# Minibinder design review: a KTSC domain-containing protein

The target is a KTSC domain-containing protein from a Flavobacteriia bacterium.

Target sequence: MRLLLEIPHSKYKIQWFHYNNKYILKIELGTFEQIFKIDETEITQIDELSSMVNGLFLDHCLNRFIQMRTDWNNIIQNK

Starting minibinder: QSEFAAKFKALFKNGGSPSEIFEVLEEYIEREGSSVDFKKIIEYIKKAKEDGENSIEFLETAQDILLDLWLEDEDDAYQEILQLIVALKIAFQQ

The two are predicted to dock like this:
């Protein structure tokens, strides 16, 4: 897995990787990660990778992080 | 507590206008806090409501402050207000 690009962000660690003919987006917040994969044939120019990660997409990611933590905390508290 | 959760879920399920989301957000804030960090968040939310041209910028500032609090502390109030701010930003970007 090769790191292609890191997108600067004040709260998230945002990285694109290239592996096995796929581009792999990893978005990290606290103890949680979201991973998205796209076939390299879907991308015609590398600079598309940066523009695909926009504010609206990241806000949807935040909603998912919140739900992930809620669900995880429920498991921990009910053990 | 459960009534707020139901009201919150109804907003996400049915959608809401920015004014409807602001109303729920302000009601929640009125009930929940007076800490120094919370006062800054309230200030930016009020600015976002008053200044439509800069609403997203003020909401992003409030979100950034609240996200740090939410990561550090498992307080339900930080989480629910954070979710409402995000919903508001999404509603403005319609």
């Amino acid at each position: 897995m090769r790191l292609l690009l890191e997108i600067p962000h004040s709260k998230y660690k945002i990285q694109w990787f290239h592996y096995n003919n796929k581009y792999i987006l990893k978005i990290e917040l606290g103890t949680f990660e979201q991973i998205f994969k796209i076939d390299e044939t879907e991308i015609t120019q590398i600079d598309e990778l940066s523009s695909m990660v926009n504010g609206l997409f990241l806000d949807h990611c935040l909603n998912r992080f919140i739900q992930m933590r809620t669900d995880w905390n429920n498991i921990i508290q009910n053990k | 507590q459960s009534e707020f959760a139901a009201k919150f879920k109804a907003l996400f399920k049915n959608g809401g206008s920015p004014s409807e989301i602001f109303e729920v957000l302000e009601e929640y804030i009125e009930r929940e806090g007076s800490s120094v960090d919370f006062k800054k968040i309230i200030e930016y939310i009020k600015k976002a409501k008053e200044d439509g041209e800069n609403s997203i910028e003020f909401l992003e500032t409030a979100q950034d402050i609240l996200l740090d609090l939410w990561l550090e502390d498992e307080d339900d109030a930080y989480q629910e207000i954070l979710q409402l701010i995000v919903a508001l930003k999404i509603a403005f970007q319609q």

Every structure and outcome here is a computed prediction, with no laboratory measurement behind it.

## 1. V24L

Predicted affinity after V24L is essentially unchanged. Neither valine nor the larger leucine makes steady contact with the target from this site in binder helix 2. The starting design remains the current lead.

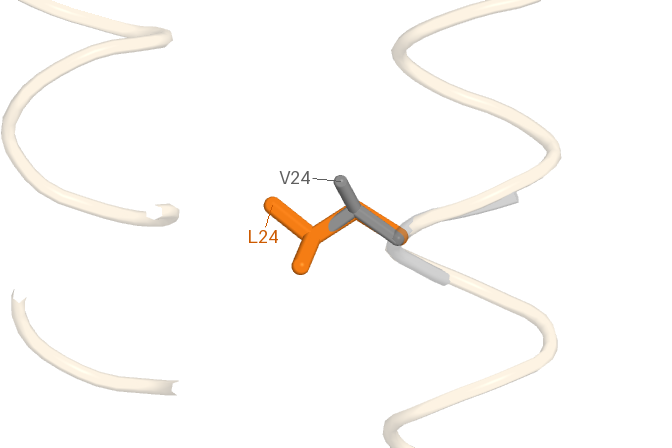
V24L, with no target residue near enough to draw; close-ups show old side chains in gray, new ones in orange and target residues in blue. Each close-up shows one of several predicted models, with close polar atoms joined by dashes; only those that persist from model to model count as bonds in the text.

## 2. K89Y

With K89Y, the modelled interaction is severely undermined. Lys89, in binder helix 5, forms a salt bridge with target Asp59, whereas the mutant cannot be placed reliably on the target. A neutral aromatic ring is probably a poor substitute for that positive charge. Lys89 stays.

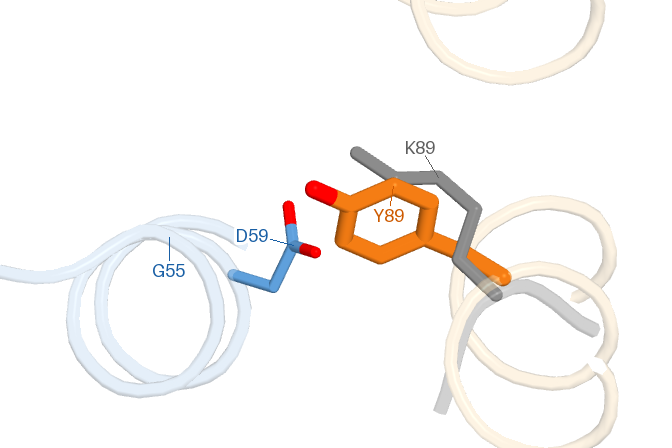
K89Y overlaid on the earlier design's pose, with target Gly55 and Asp59.

## 3. V86L

Once V86L is in the sequence, affinity is predicted to be higher. Val86 in binder helix 5 rests against target Asp59 and Leu62. Leucine keeps those contacts and also reaches target Asn63, suggesting that valine leaves room to fill. This mutant becomes the current lead.

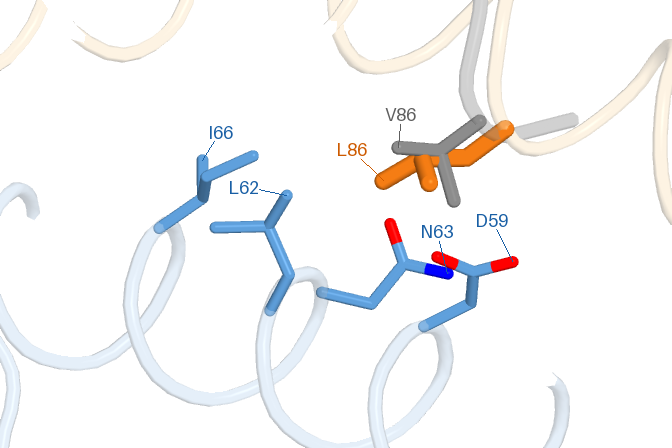
V86L with target Asp59, Leu62, Asn63 and Ile66.

## 4. W70E

W70E likely makes a far poorer binder than the current lead. Trp70, in binder helix 4, lies against target Ile66 and Arg69, with a backbone hydrogen bond to the latter. The mutant has no dependable pose. Glutamate could in principle pair with arginine, but apparently cannot replace the broad nonpolar face of the indole ring. Trp70 is retained.

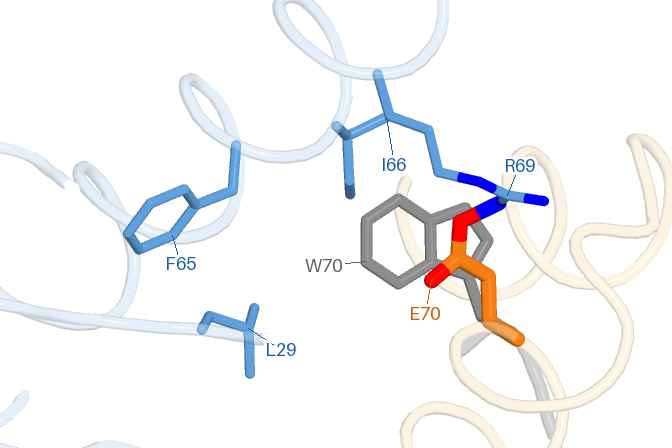
W70E with target Leu29, Phe65, Ile66 and Arg69.

## 5. K89A and I90M

Together, K89A and I90M sharply lower predicted binding. In binder helix 5, Ala89 only grazes target Asp59, so the salt bridge is gone. Met90 keeps isoleucine's contact with target His60 and adds Asp59. The missing charge is a plausible cause, consistent with K89Y, but this mutant cannot separate the mutations. Both are dropped.

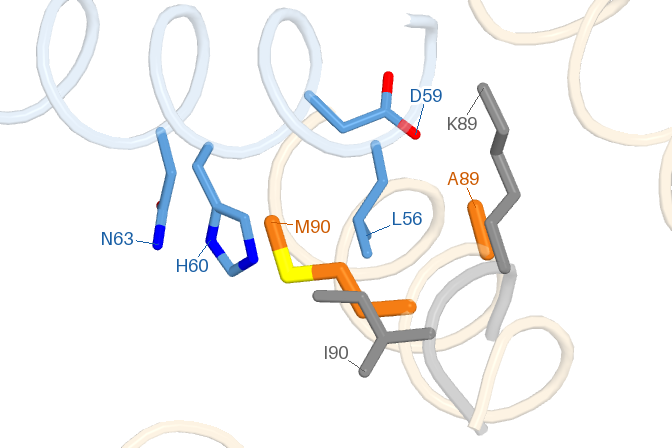
K89A and I90M with target Leu56, Asp59, His60 and Asn63.

## 6. L82W

Computed affinity after L82W is greatly reduced. Leu82 in binder helix 5 nestles against target Leu62 and Ile66, while the mutant finds no convincing binding position. Tryptophan is also hydrophobic, so its bulk and rigid shape are the likely problem. Leu82 stays.

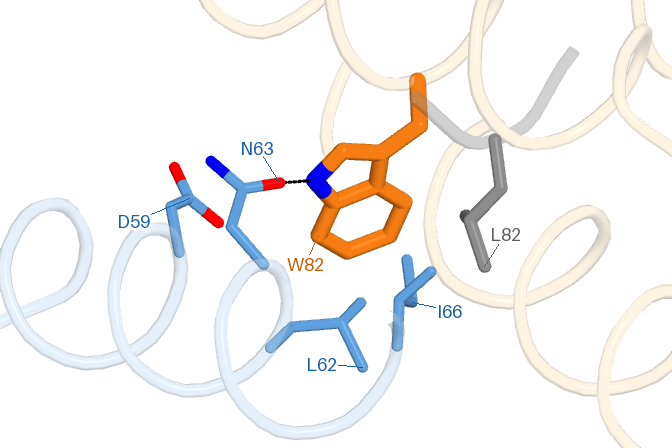
L82W with target Asp59, Leu62, Asn63 and Ile66.

## 7. L67K

Due to L67K, the predicted interaction is badly weakened. Leu67 in binder helix 4 contacts target Lys11 and Leu62, and lysine leaves the pose uncertain. It presumably brings a positive charge into nonpolar packing, close to the like charge of target Lys11. The mutation is set aside.

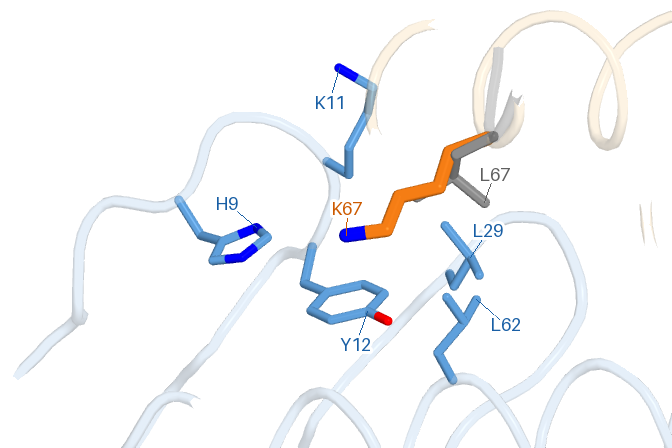
L67K with target His9, Lys11, Tyr12, Leu29 and Leu62.

## 8. L67I and E74T

With L67I and E74T in place, affinity is expected to be higher. Ile67 preserves leucine's contacts with target Lys11 and Leu62. In the binder loop after helix 4, Glu74 lies against target Arg69 and hydrogen-bonds to target Asn73; the shorter Thr74 merely brushes them.

Binder Asp73 gains a backbone hydrogen bond to target Arg69, while binder Leu82 loses touch with target Leu62. A better fit at position 67 or a resettled loop could be responsible, so neither mutation can be credited alone. Both enter the current lead.

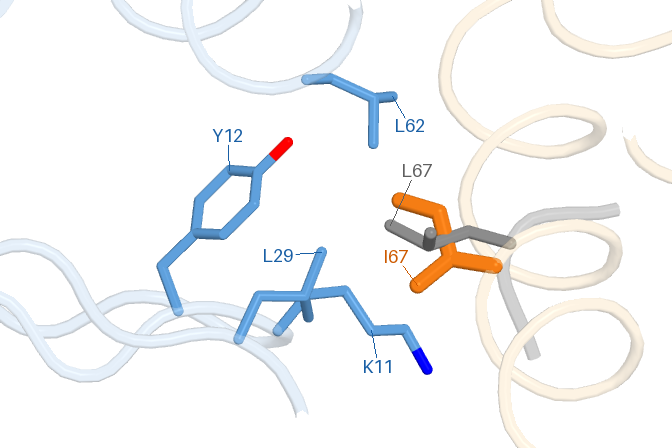
L67I with target Lys11, Tyr12, Leu29 and Leu62.

## 9. Q83M

The Q83M mutant is likely a better binder than the current lead. Both side chains meet target Ile66 from binder helix 5, but methionine's nonpolar thioether probably suits it better than glutamine's amide. Binder Leu82 regains target Leu62, and binder Asp73 trades its backbone hydrogen bond to target Arg69 for packing and a salt bridge. Q83M is carried forward.

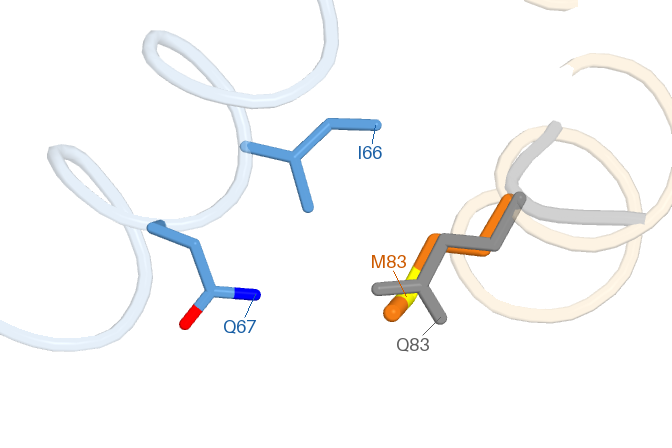
Q83M with target Ile66 and Gln67.

## 10. A62V

Here A62V lowers predicted binding. Neither residue steadily touches the target from this position in binder helix 4. Binder Ile90 even gains contacts with target Leu56, Asp59 and His60, so the contacts do not explain the decline. Ala62 is kept.

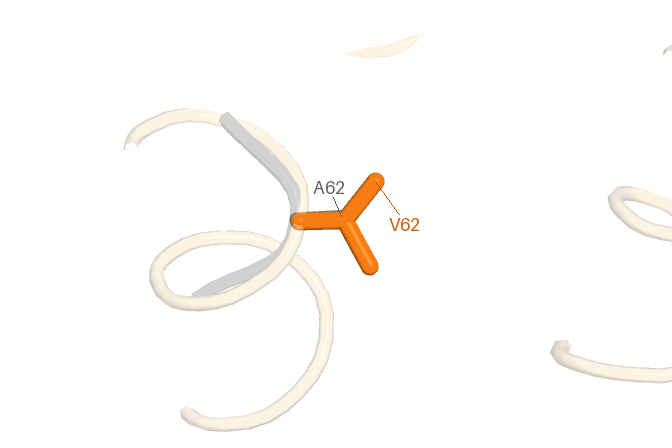
A62V, with no target residue close enough to show.

## 11. P18S and K47R

Modelled affinity after P18S and K47R is reduced. These sites, in binder helices 2 and 3, lack steady target contacts before and after. Binder Phe12 picks up target Asn63, but binder Asp73 exchanges its salt bridge and packing with target Arg69 for a backbone hydrogen bond. That indirect shift may matter, though which mutation drives it is unknown. Neither is adopted.

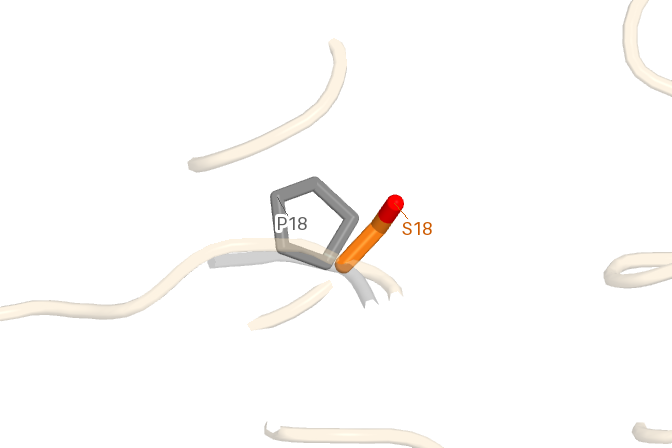
P18S, with no target residue within drawing range.

## 12. Q63L and D64Q

Q63L and D64Q together severely undermine the computed interaction. In binder helix 4, Gln63 hydrogen-bonds to target Asp59 and touches target Leu62, while Asp64 meets target Lys11 through packing and a backbone hydrogen bond. No reliable pose emerges for the mutant. Leucine's side chain cannot hydrogen-bond, and glutamine removes a negative charge near the lysine; either could contribute. The current lead stands.

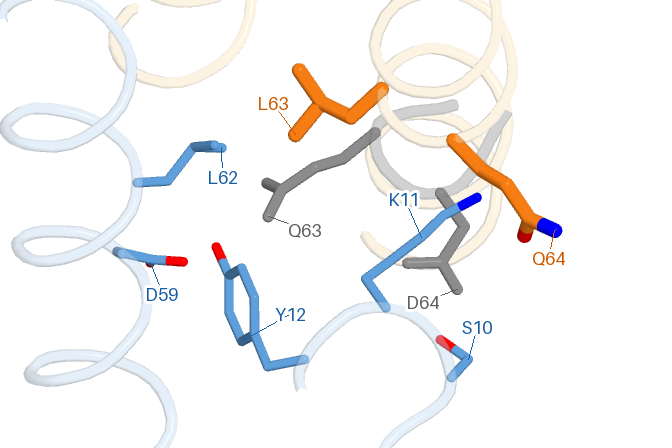
Q63L and D64Q with target Ser10, Lys11, Tyr12, Asp59 and Leu62.

## 13. Q79V

Once Q79V is introduced, affinity is predicted to be much lower. Gln79 in binder helix 5 rests on target Ile66 and hydrogen-bonds to target Arg69 and Thr70. Valine keeps only the Ile66 contact, which points to the lost amide. Other contacts rearrange too: binder Gln63 loses its bond to target Asp59, while binder Asp64 gains one to target Ser10. Gln79 stays.

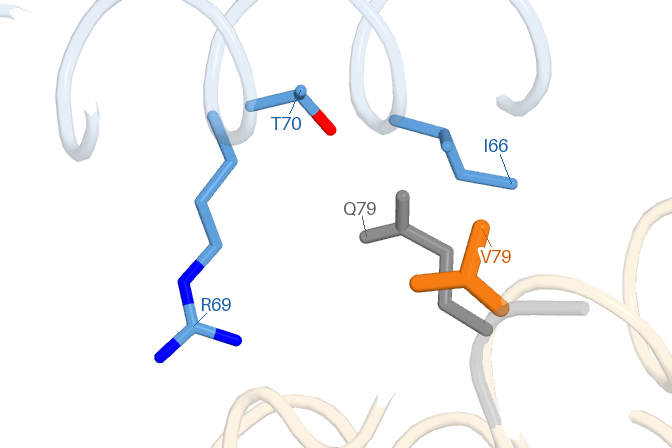
Q79V with target Ile66, Arg69 and Thr70.

## 14. E53A and Q93Y

E53A with Q93Y likely gives a poorer binder than the current lead. Position 53, in a binder loop, has no steady target contact in either form. In binder helix 5, Tyr93 reaches target Leu56, where glutamine makes no lasting contact. That addition does not account for the decline, and the pair is dropped.

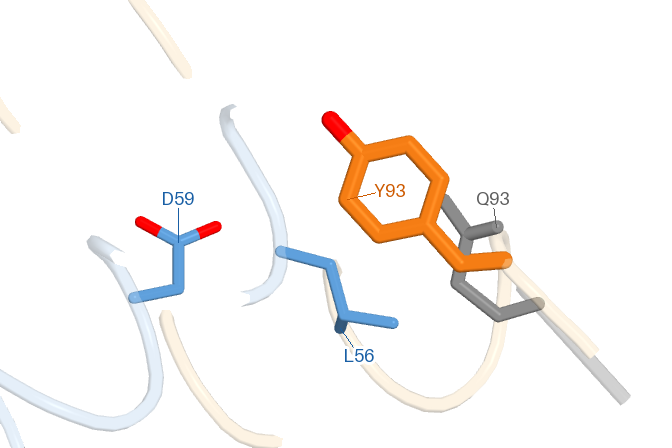
Q93Y with target Leu56 and Asp59.

## 15. Q93Y

On its own, Q93Y keeps predicted binding about steady. Tyr93 again meets target Leu56, and binder Ile90 gains target His60, without evident benefit. The preceding decline therefore seems to stem from E53A, alone or in combination, despite its lack of target contacts. The current lead is unchanged.

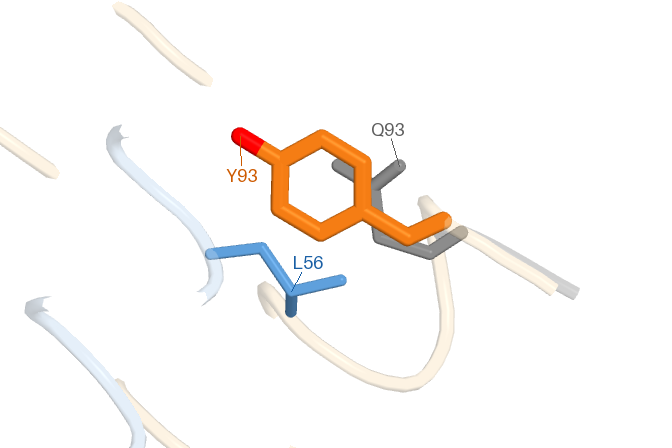
Q93Y with target Leu56.

## 16. Q79M

Predicted affinity after Q79M is greatly reduced. Like valine, methionine keeps target Ile66 but forfeits the hydrogen bonds to target Arg69 and Thr70. Binder Gln63 again loses its bond to target Asp59, and binder Trp70 slips off target Leu29. Since methionine has roughly glutamine's reach, polarity seems to matter here more than length. Gln79 is retained.

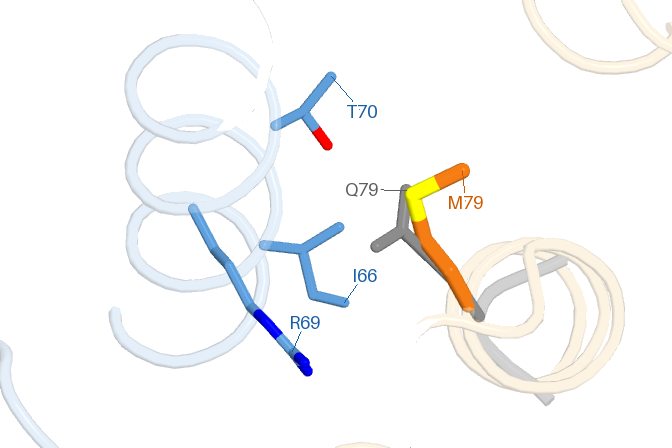
Q79M with target Ile66, Arg69 and Thr70.

## 17. D68A

With D68A, the modelled interaction is greatly weakened. Asp68 in binder helix 4 forms a salt bridge with target Lys11, whereas alanine has no steady contact. Binder Glu60, Gln63 and Asp64 find new contacts around target Ser10 and Lys11, but Gln63 lets go of target Asp59 and Leu62. The charge pair may help hold this helix in position. Asp68 stays.

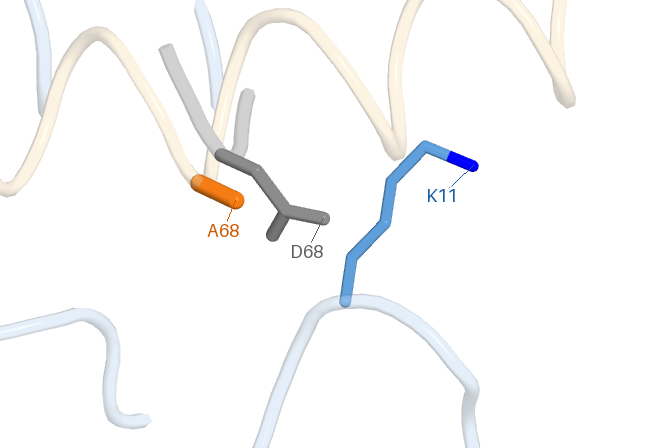
D68A with target Lys11.

## The resulting design

The best design is the mutant from trial 9, carrying L67I, E74T, Q83M and V86L. It is predicted to bind far better than the starting design, with a confidently modelled interface.

Final sequence: QSEFAAKFKALFKNGGSPSEIFEVLEEYIEREGSSVDFKKIIEYIKKAKEDGENSIEFLETAQDILIDLWLEDTDDAYQEILMLILALKIAFQQ

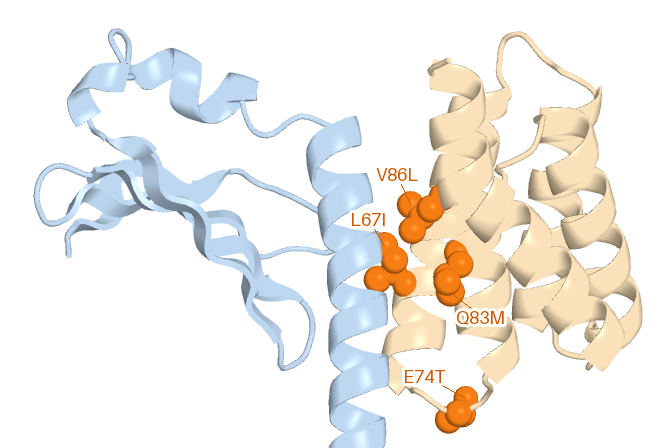
The final complex, with the target in pale blue, the binder in pale orange and side chains that differ from the start as orange spheres.

## What this target wants from a binder

The predictions favor a nonpolar center, supplied by binder helices 4 and 5, over target Leu29, Leu62, Phe65 and Ile66. Trp70 provides a broad aromatic face, supported by Leu71, while positions 67, 82, 83 and 86 suit medium-sized hydrophobic side chains. Leu86 and Met83 each improve predicted binding as single mutations; Ile67 is tested only alongside Thr74.

Around that center, the predictions favor matched polar partners: binder Asp68 for target Lys11, binder Lys89 for target Asp59, and binder Gln79 for target Arg69 and Thr70. Binder Asp73 also pairs with target Arg69. Binder Gln63 and Asp64 are worth preserving, although their separate contributions are unresolved.

The models disfavor lysine at binder position 67, glutamate at 70, tryptophan at 82, and replacements that strip the charge or amide from those polar partners. Extra contact with target Leu56 brings no predicted gain, and even mutations that never touch the target can carry a cost.